# Fitting an antibody to a V-type ATP synthase subunit

A lone phenylalanine is the only aromatic residue in this binding site, a mostly helical surface where small hydrophobic side chains lie among acidic ones. The target is V-type ATP synthase subunit D from Haemonchus contortus, and the binder is an antibody Fv.

Target sequence: MSYKLTTPKRRLTYYSGKLETLITRYKAEGLETVMLPDEEKEISHNAARGKLQRLGERVGTIETTTTKIEEKLKDYAEAIDSLAEPSPKDVEDFERYSSRGEDAMSMAFDYTLQLQARIRAFDRRTQASQNILTRAEQNAPQMSP

Starting design: VH: QVQLKESGPGLVAPSQSLSITCTVSGFSLTNSLVNWVRQPPGKGLEWLGMIIGGKTTVYNSALKSRLSISKDNSKSQVFLKMNSLHTDDTARYYCARNNSPRRDYWGQGTTLTVSS VL: DIQMTQSPASLSASVGETVTITCRASGNIDNKLAWYQQKQGKSPQLLVYYASNLADGVPSRFSGSGSGTQYSLKINSLQPEDFGSYYCQHIEFLPRTFGGGTKLEIK

All structures and effects here come from computation, not from experiment. H: and L: mark the binder's heavy and light chains, numbered sequentially, and unprefixed residues belong to the target.

At the start, CDR-H2 packs against Ile80, Val91 and Phe94 and hydrogen-bonds to Asp81, while the light chain meets Pro88 and Glu92. Each variant is built on and compared with the incumbent, the best design so far.

## 1. What comes of H:Ser100 to Arg with L:Leu94 to Gly?

The modelled interface deteriorates sharply. Serine packed on Glu95, which arginine only grazes, and glycine has no side chain to replace leucine's contact with Pro88. H:Arg97 gains a salt bridge to Glu102, but hydrogen bonds to Asp81 and Glu92 are lost.

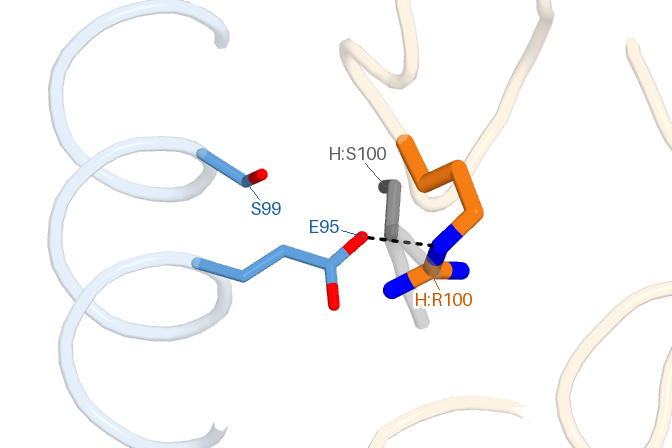
H:Ser100 to Arg beside Glu95 and Ser99, with the old side chain gray, the new one orange and target residues blue. The close-ups each come from a single predicted structure, whose polar contacts are dashed; the text follows the consensus of the predictions, so the two can differ.

## 2. How does H:Ser100 to Arg fare with H:Asn31 to Leu?

Predicted affinity holds level. This time the CDR-H3 arginine forms salt bridges with Glu102 and Asp103. In CDR-H1, leucine packs on Glu70, Leu73 and Lys74 but cannot keep asparagine's hydrogen bond to the Lys74 backbone. Gains and losses may cancel.

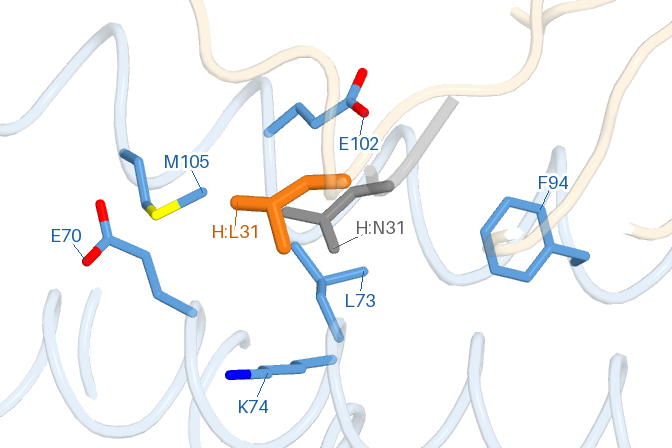
H:Asn31 to Leu, with Glu70, Leu73, Lys74 and Glu102.

## 3. What about L:Lys32 to Val with L:Glu92 to Ile?

The variant is a poorer predicted binder. The CDR-L1 lysine made a salt bridge with the target's Glu92, which short, uncharged valine hardly reaches. The isoleucine, like the glutamate before it, only brushes Pro88, so the lost charge pair is the likelier cause.

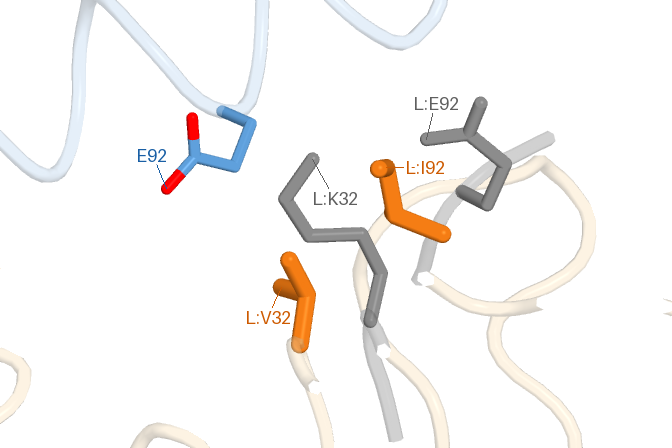
L:Lys32 to Val and L:Glu92 to Ile, with the target's Glu92.

## 4. What does L:Leu94 to Trp do alone?

Predicted affinity falls. This CDR-L3 position trades packing on Pro88 for Val91, while H:Asn31 loses its bond to Lys74 and L:Lys32 its packing on Glu92. In this setting, the large ring seems to unsettle other contacts.

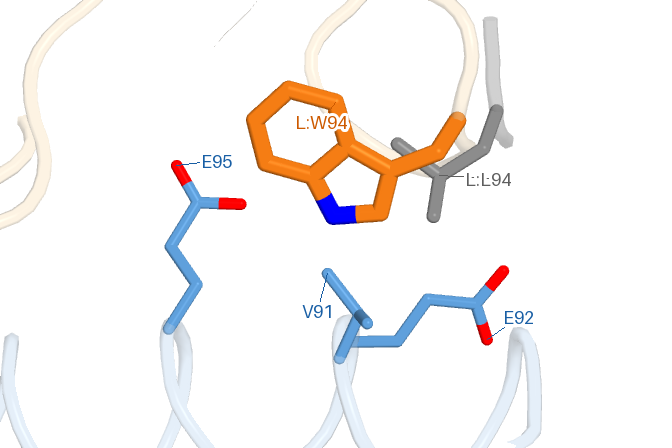
L:Leu94 to Trp near Val91, Glu92 and Glu95, with the old binder laid onto the new pose.

## 5. And L:Tyr50 to Ile with L:Arg96 to Gly?

The predicted loss is large, and no reliable pose emerges. The CDR-L2 tyrosine packed on Glu92 and hydrogen-bonded to it, a bond isoleucine cannot make. The arginine was peripheral, so tyrosine is the stronger suspect, though the two effects are not separated.

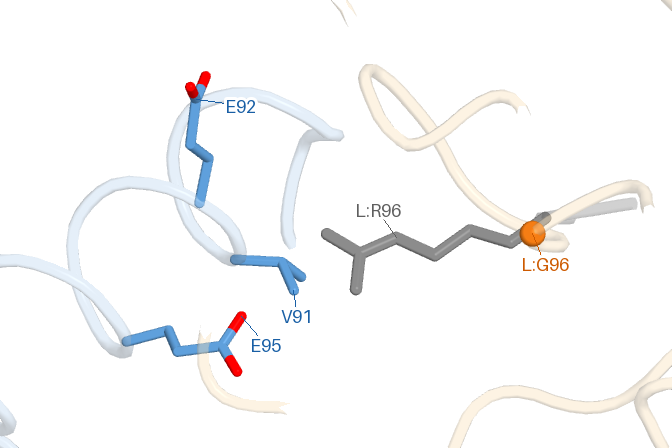
L:Arg96 to Gly near Val91, Glu92 and Glu95, with the variant laid onto the earlier pose.

## 6. Does H:Ser100 to Asn matter?

The predicted effect is neutral. Packing on Glu95 gives way to hydrogen bonds with Ser99 and Asp103, apparently an even exchange.

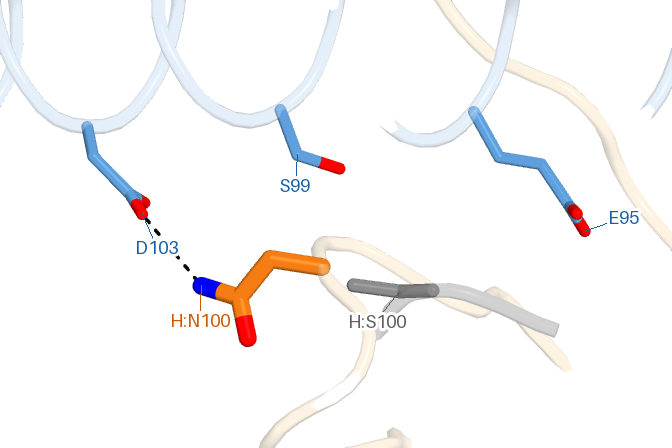
H:Ser100 to Asn, with Glu95, Ser99 and Asp103.

## 7. What follows H:Thr56 to Val with L:Lys32 to Thr?

Predicted affinity falls steeply, leaving no dependable pose. Valine has threonine's shape but lacks the hydroxyl that bonded to Asp81, and the second mutation removes the charge paired with Glu92. Losing both polar anchors may be too much.

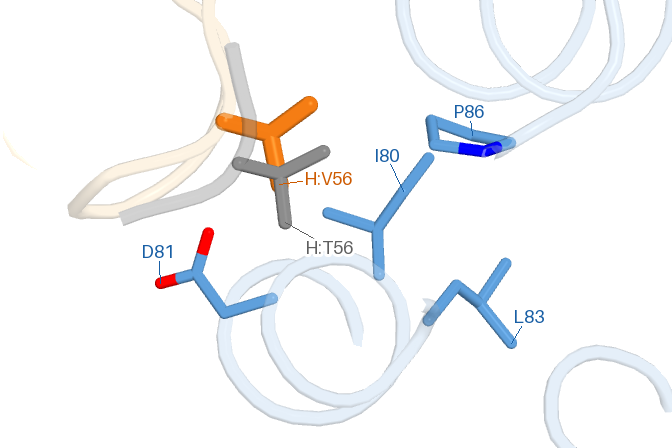
H:Thr56 to Val, with Ile80, Asp81, Leu83 and Pro86.

## 8. How does H:Arg97 to Tyr compare?

The modelled interface is about as good as before. The arginine, at the base of CDR-H3, only skimmed Glu102, and tyrosine makes no lasting contact, so little seems to be at stake in this pose.

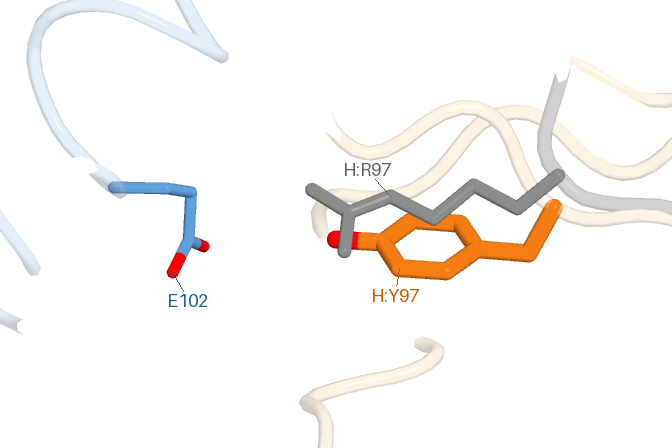
H:Arg97 to Tyr, with Glu102.

## 9. What about H:Leu33 to Asp with L:Leu94 to Tyr?

This is a much poorer predicted binder, with no trustworthy pose. The leucines lay near Val91 and Phe94 and against Pro88, respectively. A charge beside that hydrophobic patch is plausibly costly, but tyrosine's bulk may contribute.

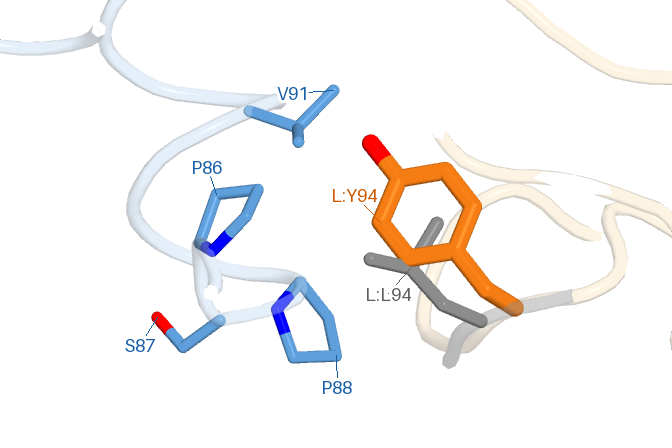
L:Leu94 to Tyr near Pro86, Ser87, Pro88 and Val91, with the variant laid onto the earlier pose.

## 10. What happens with H:Asn31 to Asp and H:Ser100 to Asp?

The predicted effect is negative. H:Asp31 keeps the contact with Leu73 but loses the bond to Lys74 and sits close to Glu102. H:Asp100 leaves Glu95 and approaches Asp103. Repulsion between like charges is the natural reading.

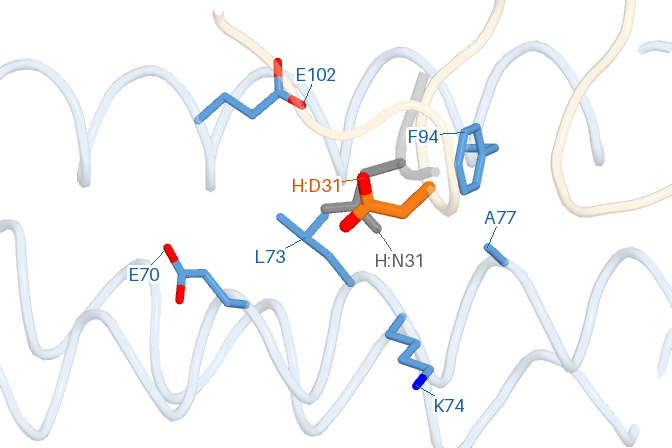
H:Asn31 to Asp, with Leu73, Lys74, Phe94 and Glu102.

## 11. What does H:Thr56 to Ser change?

Predicted affinity rises, and this variant becomes the incumbent. Serine keeps the backbone hydrogen bond to Asp81 but gives up threonine's side-chain bond and its packing on Ile80 and Pro86. H:Asn31 also loses its bond to Lys74. These contacts do not explain the gain.

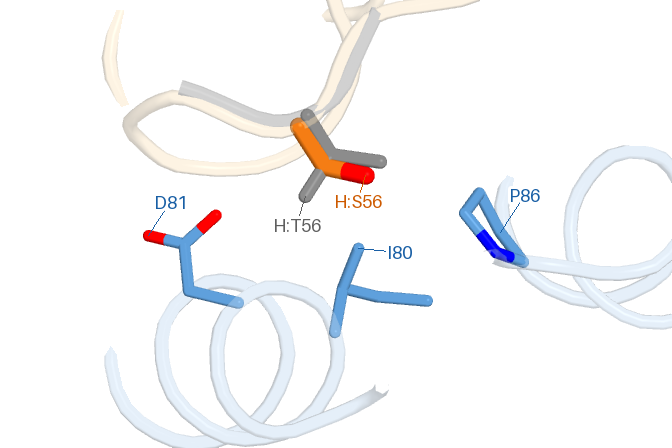
H:Thr56 to Ser, with Ile80, Asp81 and Pro86.

## 12. How does H:Gly53 to Phe combine with L:Leu94 to Trp?

The pair is a predicted draw. Phenylalanine packs on Ala77, Ile80 and Phe94, where glycine made little contact. Tryptophan keeps Pro88, adds Ser87 and Val91, and bonds to the Pro86 backbone. However, H:Met50 loses Val91 and H:Ile52 loses Ile80, suggesting that new contacts displace old ones.

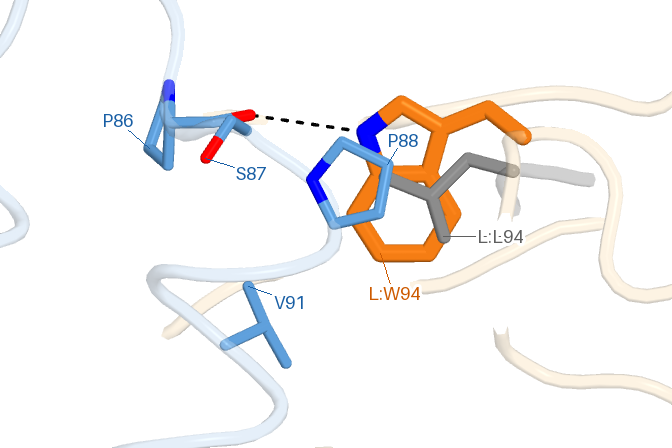
L:Leu94 to Trp, with Pro86, Ser87, Pro88 and Val91.

## 13. And H:Ser32 to Asp with H:Gly54 to Asn?

The result is a predicted loss. Asparagine adds packing and a side-chain bond to glycine's backbone bond with Asp81, but H:Ser56 loses its own backbone bond there. Aspartate replaces a serine at the fringe of Phe94 and lies near Glu102, where repulsion probably counts against it.

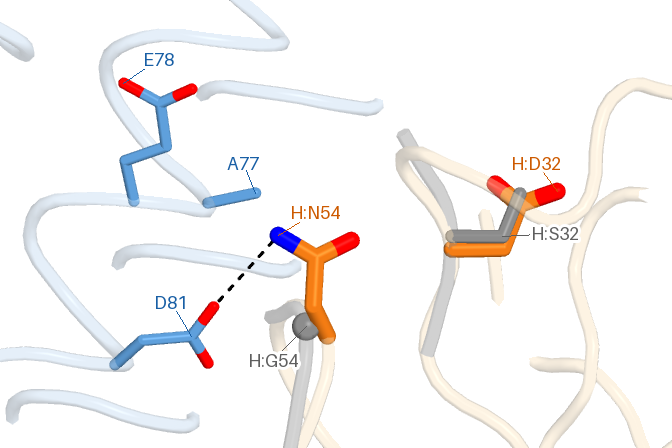
H:Gly54 to Asn and H:Ser32 to Asp, with Ala77, Glu78 and Asp81.

## 14. What comes of H:Leu33 to Val with L:Leu94 to Trp?

The modelled interface improves, and both mutations are carried forward. Valine packs on Val91, where leucine rested on Glu95. Tryptophan extends the Pro88 contact to Glu85, Ser87 and Val91, and its ring can donate the hydrogen bond seen to the Pro86 backbone. Since tryptophan alone was a predicted loss on the starting design, its value probably depends on its surroundings.

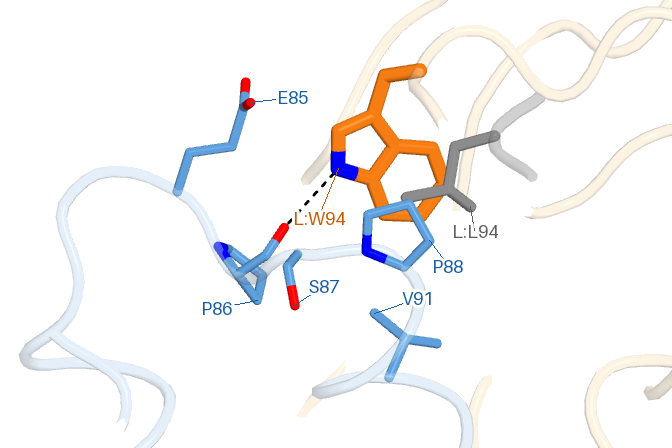
L:Leu94 to Trp, with Glu85, Pro86, Ser87, Pro88 and Val91.

## 15. Do H:Ser100 to Ala and L:Glu92 to Asp matter?

Predicted affinity is essentially unchanged. Alanine packs on Glu95, which serine now only grazes, and aspartate stays as marginal to Pro88 as glutamate was. Both are modest changes at the rim.

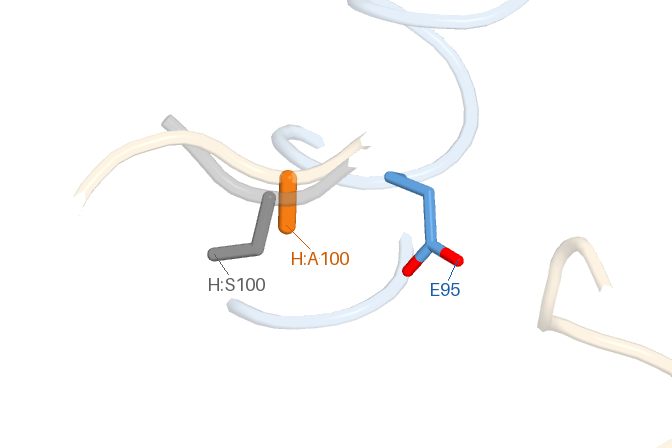
H:Ser100 to Ala, with Glu95.

## 16. What about H:Ser32 to Asn with H:Ile52 to Tyr?

The predicted effect is strongly negative. Asparagine gains a hydrogen bond to Glu102, but H:Asn31 loses its own. Isoleucine lay among Ile80, Val91 and Phe94, whereas tyrosine touches Ile80 and Pro86, and H:Lys55 lets go of Asp81. The ring probably fits this hydrophobic patch badly.

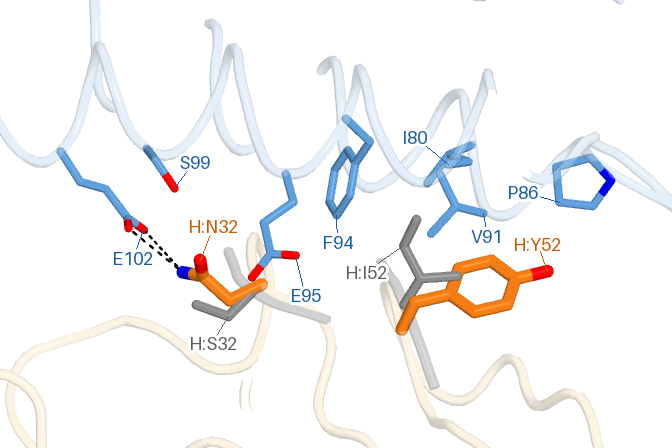
H:Ile52 to Tyr and H:Ser32 to Asn, with Ile80, Pro86, Val91, Phe94 and Glu102.

## 17. What follows H:Asn31 to Ser with L:Arg96 to Ala?

The variant is a better predicted binder and becomes the incumbent. Serine keeps asparagine's hydrogen bond and packing with Glu102 but leaves Leu73. Alanine makes no steady contact, where arginine brushed Pro88 and Val91. Removing a bulky charge near those nonpolar residues may help, but the contacts give no clear explanation and neither mutation is isolated.

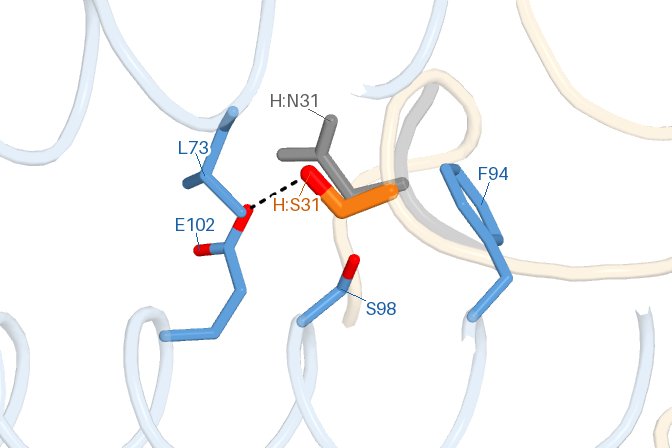
H:Asn31 to Ser, with Leu73, Phe94, Ser98 and Glu102.

## What does this target want from a binder?

The best design overall carries H:Ser31, H:Val33, H:Ser56, L:Trp94 and L:Ala96. It is a far better predicted binder than the start, with a confidently modelled interface.

Final design: VH: QVQLKESGPGLVAPSQSLSITCTVSGFSLTSSVVNWVRQPPGKGLEWLGMIIGGKSTVYNSALKSRLSISKDNSKSQVFLKMNSLHTDDTARYYCARNNSPRRDYWGQGTTLTVSS VL: DIQMTQSPASLSASVGETVTITCRASGNIDNKLAWYQQKQGKSPQLLVYYASNLADGVPSRFSGSGSGTQYSLKINSLQPEDFGSYYCQHIEFWPATFGGGTKLEIK

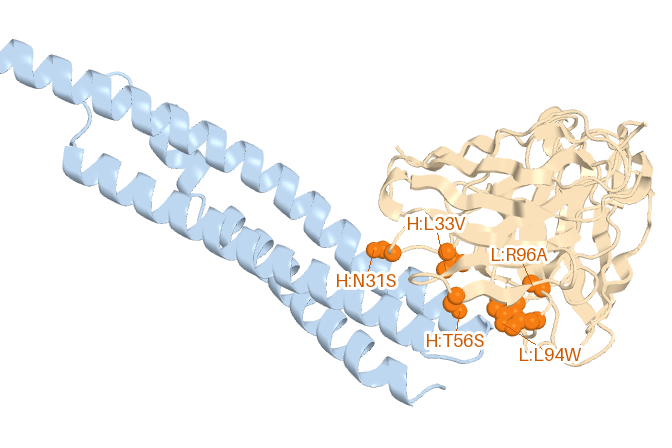
The final complex, with the target pale blue, the binder pale orange and side chains that differ from the start as orange spheres.

The predictions favor aliphatic side chains at the hydrophobic center: H:Ile52 against Ile80, Val91 and Phe94, with H:Val33 and H:Met50 on Val91. In that company, L:Trp94 covers the stretch from Glu85 to Pro88.

Around the center, they favor hydrogen-bond donors facing the acids. The backbone of H:Gly54, H:Lys55 and H:Ser56 holds Asp81, L:Tyr50 meets Glu92, and H:Ser31 meets Glu102. H:Arg97, marginal at first, ends up paired with Glu95. H:100 tolerates small neutral residues, and extra salt bridges there bring no clear predicted gain.

Judging mostly from paired mutations, the predictions disfavor aspartate at H:31 to H:33 or H:100, tyrosine at H:52, glycine at L:94, and removing the polar groups of L:Lys32 or L:Tyr50.